Interviewer: Which surface of the target does the binder cover?

Designer: Mostly a run of beta strands, with a few adjoining loops, on an RhsC domain protein from Enterobacteriaceae. The binder is an antibody Fv.

Interviewer: Here is the target sequence: MGRLRTQTDAAGRTTEYSPDVVTGLITRITTPDGRASAFYYNHHSQLTSATGPDGLEIRREYDEWGL

And here is the starting design: VH: QVQLVQSGAEVKKPGASVKVSCKASGYSYDLYIINWMRQAPGQGLEWMGWILEDLGLTTYADKFQGRVTFTLDTSISTAYMELSRLRSDDTAVYYCARSKLGRVSDMAFGIWGQGTLVTVSS VL: DVVMTQSPLSLPVTLGQPASISCRSSQSLLDDYGITYLHWYLQKPGQSPQLLIYEVSNRASGVPDRFSGSGSGTDFTLKISRVEAEDVGVYYCMQNRFLPYTFGQGTKLEIK

Here is the predicted structure of the unmutated complex.
């Protein structure tokens, strides 16, 4: 099972690495200032899209062979 | 198989800046966090911070805040570390290393670049 | 900053004999979710560091089973059951529970 990972700065604030509870894949990273990235995967556990803190977005496409 | 290839050695004077590159090569469907470390001659390792590949989310160690900047050129799969206002005690080998972003269990630094020597002397 | 203290700093070992390296952290590396953020790296002469053990006791891919890690919250041990010539180098523990991430001073393992 996926478990939350955290890292804590000197002020006690955390960076969080949030997993999908079923797959264990990281779906979100949130820094202490509230900035975050989100990640999305297909049925083959391949990254299909991600969003960054400033609206930056990436997409990845795979052929029918999952490549 | 992903490899990290870093730029060549640099010699700088105090007060200058240096920009070290870290290029990912090989095929990868994963997303990575690029960590930067340094190692002064004969000394141990020191973490400088990380940048999230392709998305630019960053964390800097407080010691380097205001002097270091991490950037990306996603078109060539290359991360950069720029350190400004160099001092003689910034002489070190600088490393990039990747934490695979996929499974949470992969957060330790599994793949390292070969290192870049930066020498700061007057 | 979390201080990581290794002992010994120099470790001469006879080939084929066991070796043990201690690492102590100034703060507990065990979080509220049961995860312990302690990792071990080997830097062979002239090379970049390589991951050996992650999260106390998990061997990284390709690491021989003669390497093992153990420990709890603040006290950790790396053991090599039978030292081989290829094991020469500097061993570092590292924590990534707290920012900044910090490394131990290193333990230089040599064949005597």
């Amino acid at each position: 099972m996926g478990r939350l990972r955290t890292q804590t700065d000197a002020a006690g604030r955390t960076t969080e690495y949030s997993p999908d509870v079923v797959t264990g894949l990281i779906t979100r990273i949130t820094t202490p200032d509230g900035r975050a990235s989100a990640f999305y995967y297909n049925h083959h556990s391949q990254l299909t899209s991600a969003t960054g803190p400033d609206g930056l977005e990436i997409r990845r496409e795979y052929d029918e062979w999952g490549l | 198989q992903v490899q990290l290839v870093q730029s060549g050695a640099e010699v700088k004077k105090p007060g200058a800046s240096v920009k070290v590159s870290c290029k990912a090569s090989g095929y990868s469907y994963d997303l990575y966090i690029i960590n930067w470390m340094r190692q002064a001659p004969g000394q141990g390792l020191e973490w400088m911070g990380w940048i999230l590949e392709d998305l630019g989310l960053t964390t800097y160690a407080d010691k380097f805040q205001g002097r270091v900047t991490f950037t990306l050129d996603t078109s060539i799969s290359t991360a950069y570390m720029e350190l400004s206002r160099l001092r003689s005690d910034d002489t070190a080998v600088y490393y990039c290393a990747r934490s695979k972003l996929g499974r949470v269990s992969d957060m330790a630094f599994g793949i390292w670049g070969q290192g870049t020597l930066v020498t700061v002397s007057s | 900053d979390v201080v990581m203290t290794q002992s010994p700093l120099s470790l001469p070992v006879t080939l084929g004999q066991p070796a043990s390296i201690s690492c102590r952290s100034s703060q507990s590396l065990l979080d509220d979710y049961g995860i312990t953020y302690l990792h071990w790296y080997l830097q062979k002469p002239g090379q970049s560091p390589q991951l050996l053990i992650y999260e106390v006791s998990n061997r990284a891919s390709g690491v021989p089973d003669r390497f093992s890690g153990s420990g709890s919250g603040t006290d950790f041990t790396l053991k090599i059951s039978r030292v081989e010539a290829e094991d020469v180098g500097v061993y570092y523990c590292m924590q990534n529970r707290f920012l900044p991430y910090t490394f131990g001073q290193g333990t230089k393992l040599e064949i005597k």

How should I read the comparisons?

Designer: All structures and outcomes come from computation, and none from experiment. H: and L: mark the antibody's heavy and light chains, each numbered sequentially, while target residues have no prefix. Each variant is made from the running best and compared with it.

Interviewer: Would L:I35N strengthen how the binder grips the target?

Designer: No, predicted binding stays roughly where it was. In CDR-L1, L:Ile35 rests against Arg3 and Arg5. Asparagine stays against Arg5 and hydrogen-bonds to it and to the Leu4 backbone. Trading packing for polar contacts seems to come out even, so the starting design stays.

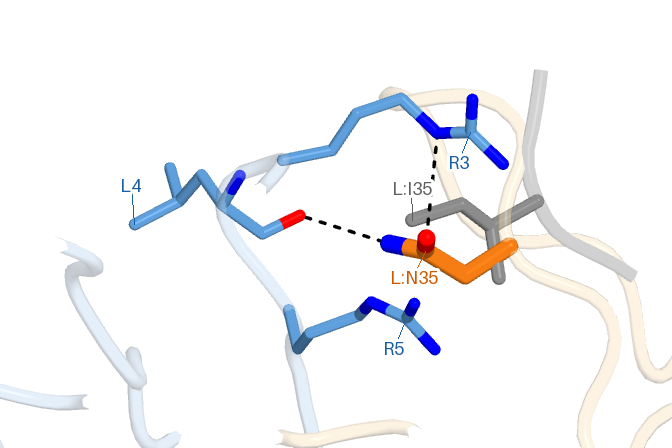
L:I35N beside Arg3, Leu4 and Arg5, with the old side chain gray, the new one orange and target residues blue. Each close-up shows one of several predicted models, with close polar atoms joined by dashes; only those that persist from model to model count as bonds in the text.

Interviewer: Is the H:L31I variant worth synthesizing if my goal is tighter binding?

Designer: Yes, it is predicted to bind better and becomes the running best. H:Leu31 in CDR-H1 touches Phe39 and Leu47, and isoleucine also reaches Ile58. Branching nearer the backbone may suit this hydrophobic patch, even though some contacts elsewhere drop away.

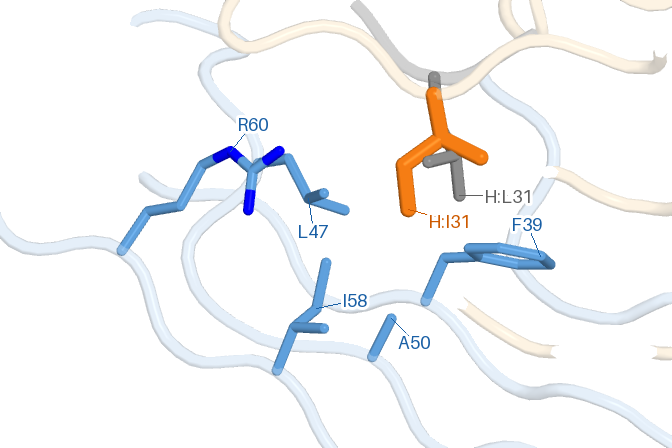
H:L31I with target Phe39, Leu47 and Ile58.

Interviewer: True or false: with L:R97L, the binder no longer binds as well as the running best.

Designer: False; it is expected to bind about as well. Either residue at this CDR-L3 position only grazes Thr6, Gln7 and Thr8, so the side chain probably contributes little. Arginine stays.

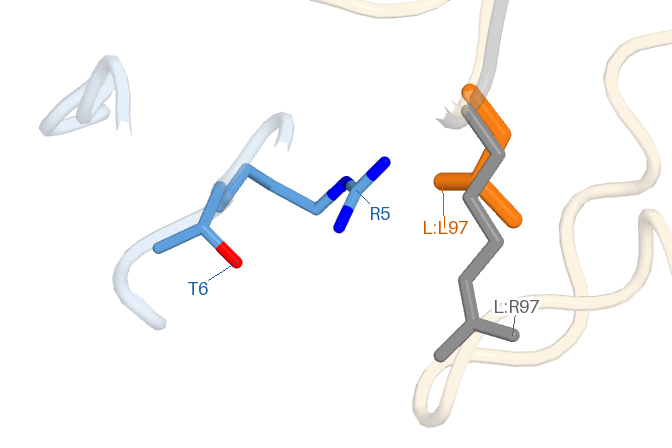
L:R97L near target Arg5 and Thr6.

Interviewer: What does H:I33F do to the strength of the complex?

Designer: It strengthens the modelled complex greatly. H:Ile33 in CDR-H1 hardly reaches Ile29, whereas phenylalanine packs against both Ile29 and Tyr17. The ring plausibly fills hydrophobic space that isoleucine leaves open. This mutation is carried forward alongside H:L31I.

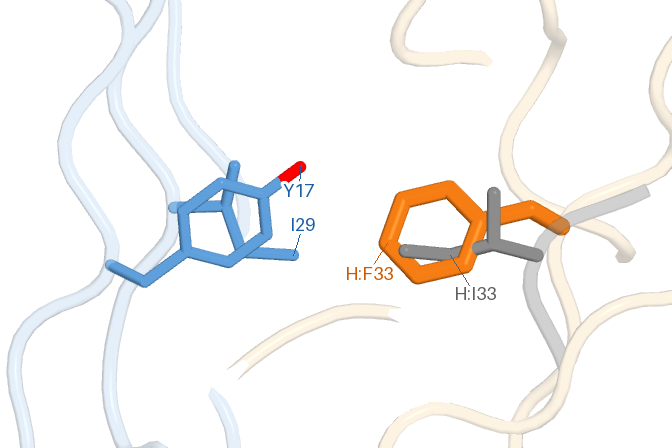
H:I33F with target Tyr17 and Ile29.

Interviewer: Would L:N96L tighten the grip?

Designer: No, the predicted grip is far weaker. L:Asn96 in CDR-L3 makes backbone hydrogen bonds with Arg5 and Gln7, and leucine keeps only the Arg5 bond. H:Ile31 and H:Leu55 also lose some packing. A small polar residue may be needed to seat this loop, and asparagine stays.

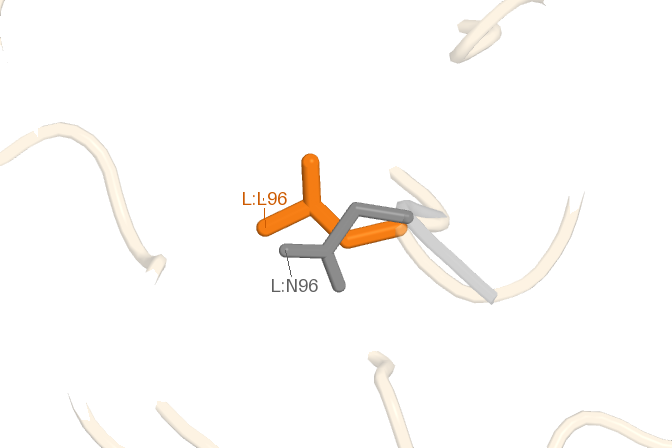
L:N96L, with the old binder laid onto the new pose and no target residue near enough to draw.

Interviewer: Is H:Y29R worth making for tighter binding?

Designer: Probably not; computed binding looks unchanged, so tyrosine remains. H:Tyr29 in CDR-H1 lies against Arg60. Arginine adds a backbone hydrogen bond there and touches Tyr62, but it also puts a positive charge beside that of Arg60, which may cancel the gains.

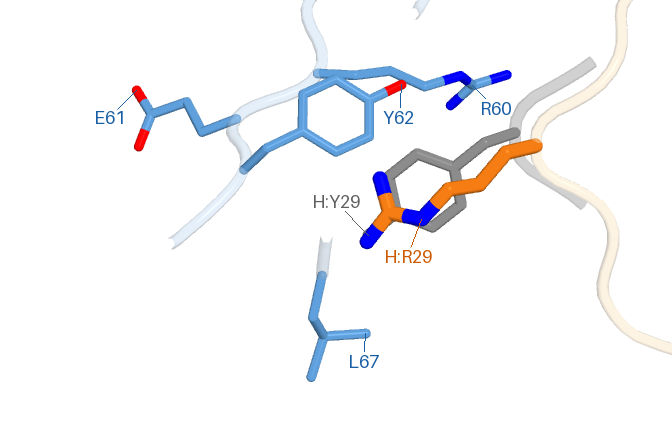
H:Y29R near target Arg60, Glu61 and Tyr62.

Interviewer: True or false: with H:I31L, the binder falls behind the running best.

Designer: True, it is predicted to bind far less well. Restoring leucine keeps Leu47 and Ile58 but gives up Phe39, and H:Leu101 comes off Ile29. Isoleucine is thus favored with or without H:Phe33, and it stays. Since the two residues are isomers, shape is the likely reason.

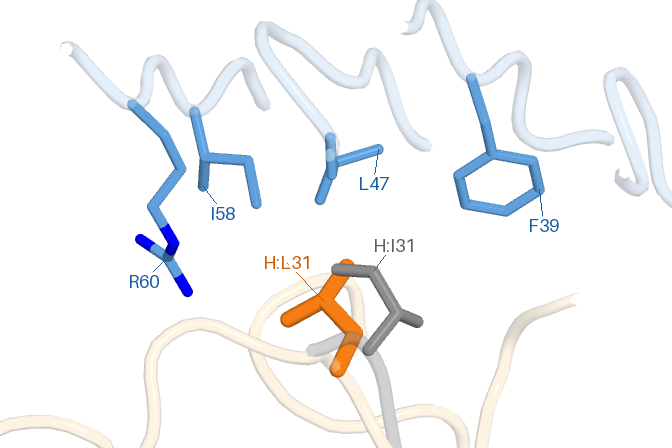
H:I31L with target Phe39, Leu47 and Ile58.

Interviewer: How does L:L99F affect the strength of the complex?

Designer: It weakens it sharply in the prediction. L:Leu99 in CDR-L3 sits against Gln7 and Asp9, with its backbone hydrogen-bonded to that of Thr8. Phenylalanine keeps the packing but loses the bond, perhaps because its bulk holds the backbones apart. Leucine is retained.

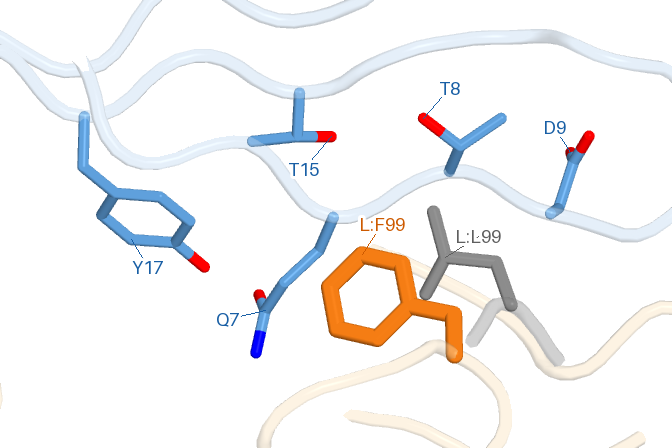
L:L99F beside target Gln7, Thr8 and Asp9.

Interviewer: Would H:L57W give the binder a stronger hold?

Designer: No, the expected hold is much weaker, and leucine stays. H:Leu57 in CDR-H2 nestles among Ile29, Thr31, Arg35, Ala36, Ser37 and Pro53. The tryptophan variant cannot be placed reliably on the target, so its contacts are unknown. The indole may simply be too big for such an enclosed site.

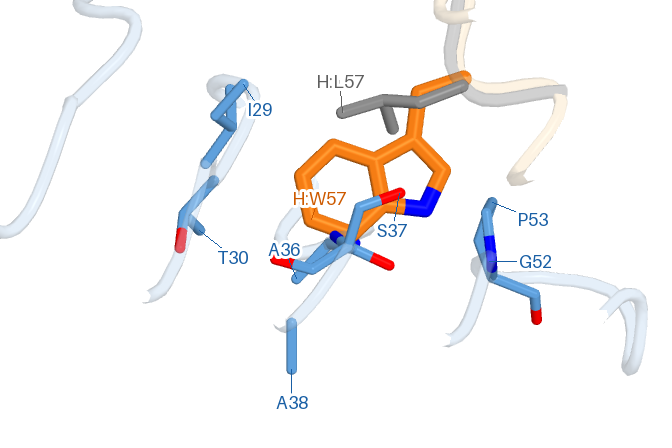
The H:L57W variant laid onto the earlier design's pose, near target Ile29, Ala36, Ser37 and Pro53.

Interviewer: If I want tighter binding, should I synthesize L:I35D?

Designer: Yes, likely worth it, as predicted binding improves. In the running best, L:Ile35 has no consistent contact with the target. Aspartate forms a salt bridge with Arg5, which suggests that a negative charge offers something neutral asparagine does not. In CDR-H3, H:Val104 also gains contact with Gln7 and Tyr17, and H:Met107 with Tyr17. This mutation is carried forward.

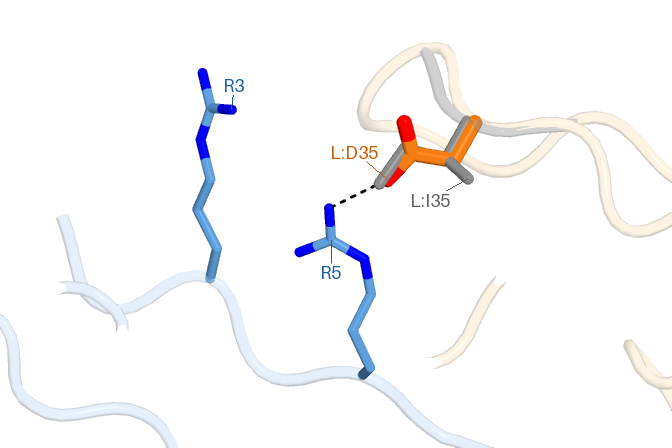
L:I35D with target Arg3 and Arg5.

Interviewer: True or false: H:F33Y leaves the binder weaker than the running best.

Designer: True, modelled binding is weaker. H:Phe33 now rests on Ile29, and tyrosine touches Tyr17 as well, while H:Val104 loses Gln7. The contacts don't clearly explain the decline, though partly burying a hydroxyl could carry a cost. Phenylalanine stays.

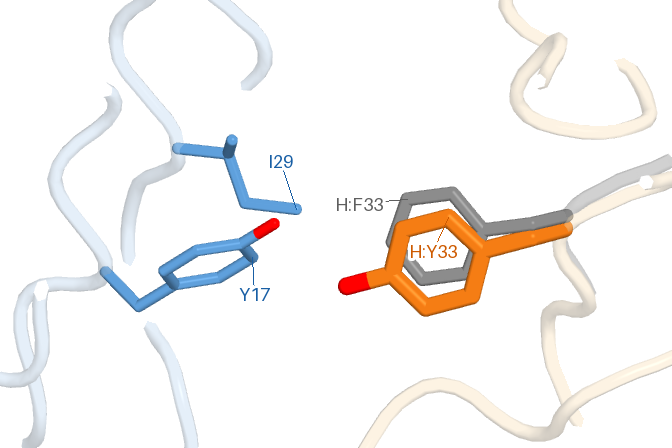
H:F33Y with target Tyr17 and Ile29.

Interviewer: What does H:F33W do to the complex?

Designer: It is predicted to weaken it greatly, so it is set aside. Tryptophan also reaches both Tyr17 and Ile29, but H:Leu55 loses Thr51, and H:Leu57 loses Ala36 and Pro53. The larger ring may nudge CDR-H2 out of place.

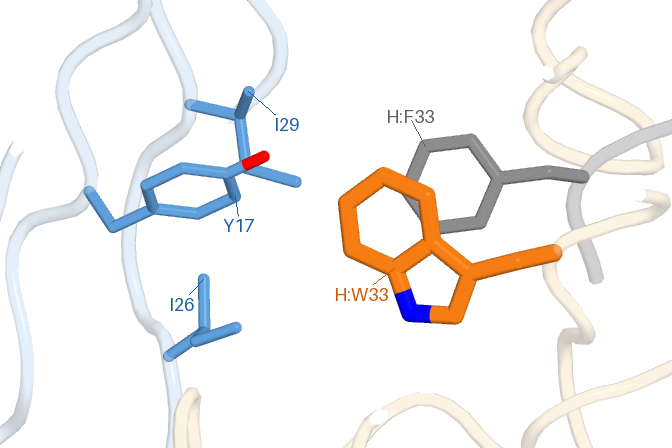
H:F33W with target Tyr17, Ile26 and Ile29.

Interviewer: Would H:Y29Q strengthen the grip?

Designer: No, it weakens the computed grip, and tyrosine stays. Glutamine keeps the packing and backbone hydrogen bond that H:Tyr29 now has with Arg60, and it adds Tyr62. These contacts don't account for the loss.

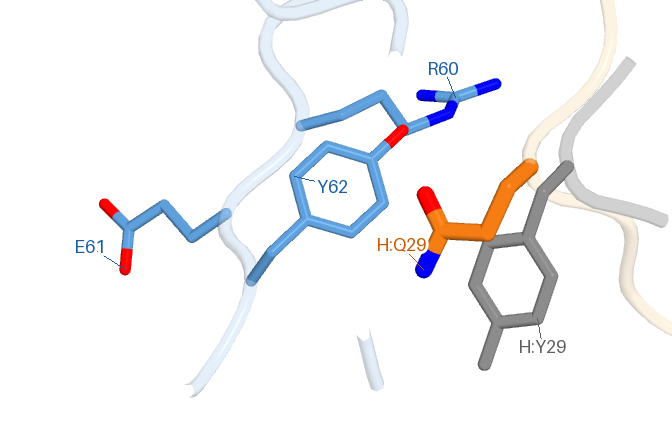
H:Y29Q near target Arg60, Glu61 and Tyr62.

Interviewer: Is L:D35E worth synthesizing for a tighter complex?

Designer: No, it is expected to bind worse. Glutamate touches Gly2 and forgoes the salt bridge that L:Asp35 makes with Arg5. Nearby L:Asp31 loses its own bridge to Arg5 too. The charge is the same, so the extra length probably misplaces it. Aspartate remains.

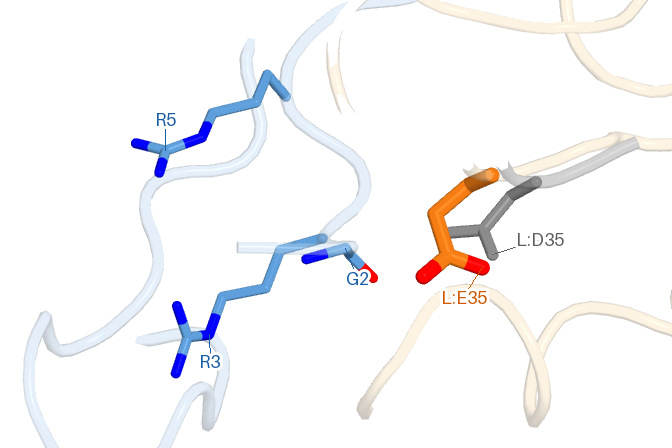
L:D35E beside target Gly2, Arg3 and Arg5.

Interviewer: True or false: with H:L55F, the binder no longer matches the running best.

Designer: True, predicted binding is far worse. H:Leu55 in CDR-H2 contacts Phe39, Ala50, Thr51, Glu57 and Ile58. Phenylalanine spreads further, onto Ser37, Gly52, Pro53 and Leu56, yet L:Leu99 loses its backbone bond to Thr8 and H:Val104 leaves Gln7. Extra bulk here may shift the whole binder, and leucine is kept.

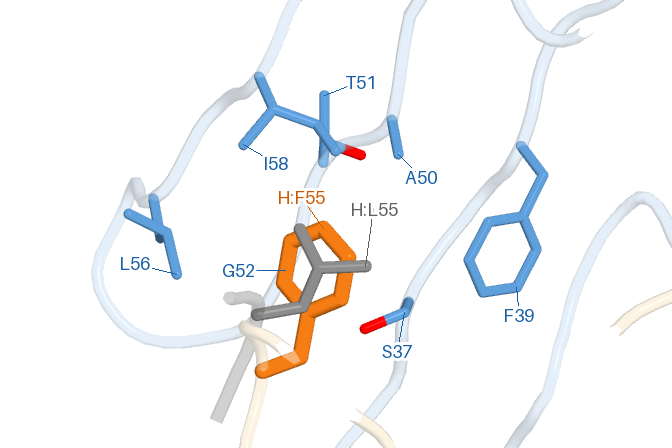
H:L55F among target Ser37, Phe39, Ala50, Thr51 and Ile58.

Interviewer: What does H:V104L do to binding strength?

Designer: It lowers it substantially in the model. H:Val104 in CDR-H3 fits against Arg5, Gln7 and Tyr17. Leucine keeps Tyr17 but exchanges the others for Ile26, and H:Met107 loses Tyr17. The longer side chain seems unable to occupy the same niche, so valine stays.

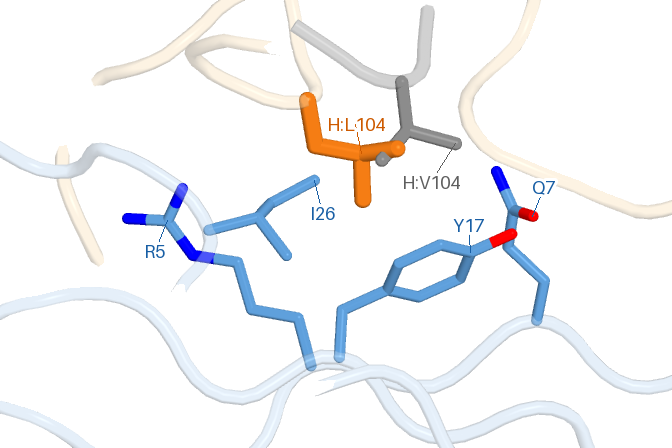
H:V104L with target Arg5, Gln7, Tyr17 and Ile26.

Interviewer: Would L:N96Y improve the binder's hold?

Designer: No, the predicted hold is far weaker. Tyrosine preserves asparagine's backbone hydrogen bond with Gln7, but H:Val104 loses Gln7 and H:Met107 loses Tyr17. As with leucine here, a larger residue may disturb how the surrounding loops sit. Asparagine remains.

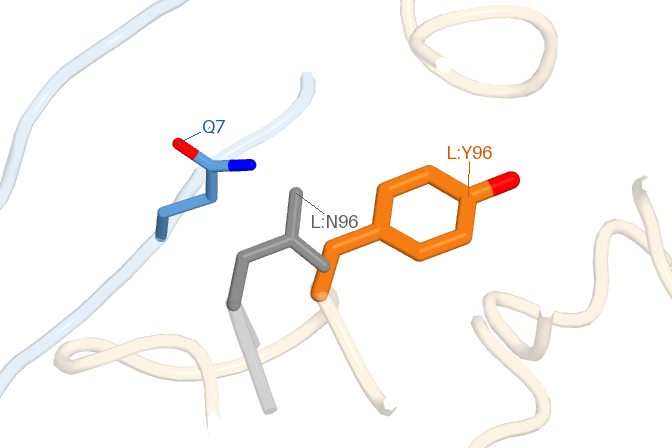
L:N96Y near target Gln7.

Interviewer: Is H:D30E worth making if I want more affinity?

Designer: Probably not; predicted affinity looks about the same. Aspartate and glutamate at this CDR-H1 position both just brush Arg60, so the added length brings no salt bridge. The mutation is not kept.

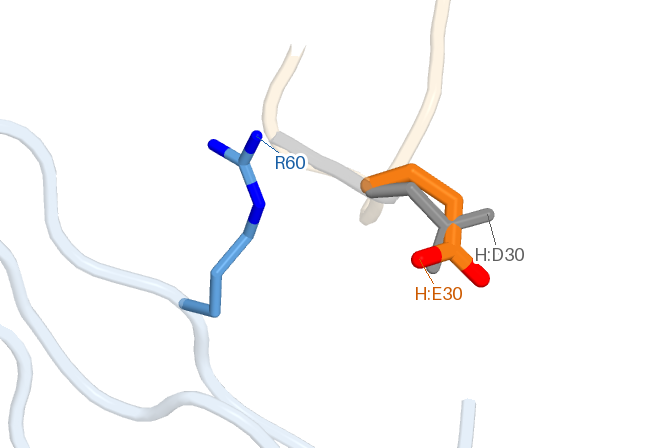
H:D30E near target Arg60.

Interviewer: Which design is best overall?

Designer: The one carrying H:L31I + H:I33F + L:I35D, which is predicted to bind far better than the start and has a confidently modelled interface.

Its sequence is: VH: QVQLVQSGAEVKKPGASVKVSCKASGYSYDIYFINWMRQAPGQGLEWMGWILEDLGLTTYADKFQGRVTFTLDTSISTAYMELSRLRSDDTAVYYCARSKLGRVSDMAFGIWGQGTLVTVSS VL: DVVMTQSPLSLPVTLGQPASISCRSSQSLLDDYGDTYLHWYLQKPGQSPQLLIYEVSNRASGVPDRFSGSGSGTDFTLKISRVEAEDVGVYYCMQNRFLPYTFGQGTKLEIK

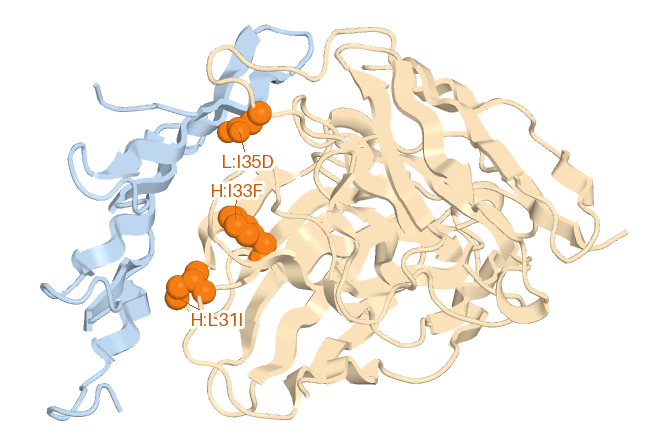
The whole final complex, with the target pale blue, the binder pale orange and side chains that differ from the start as orange spheres.

Interviewer: So what does this target want from a binder?

Designer: The predictions favor closely sized hydrophobic side chains on the heavy chain: beta-branched H:Ile31 against Phe39 and Leu47, the plain aromatic ring of H:Phe33 on Ile29, H:Leu55 and H:Leu57 across the strands, and compact H:Val104 by Arg5, Gln7 and Tyr17.

On the light chain, they favor a short acidic residue, L:Asp35, paired with Arg5, along with small polar L:Asn96 by Gln7 and L:Leu99 with its backbone bonded to Thr8. The substitutions at H:Asp30 and L:Arg97, on the fringe, make little difference, while H:Tyr29 tolerates arginine better than glutamine.

They argue against lengthening the acid beside Arg5, adding a hydroxyl or a second ring to H:Phe33, and enlarging residues that already fit. A bigger side chain can touch more of this target and still lower predicted binding, often with contacts lost elsewhere in the interface.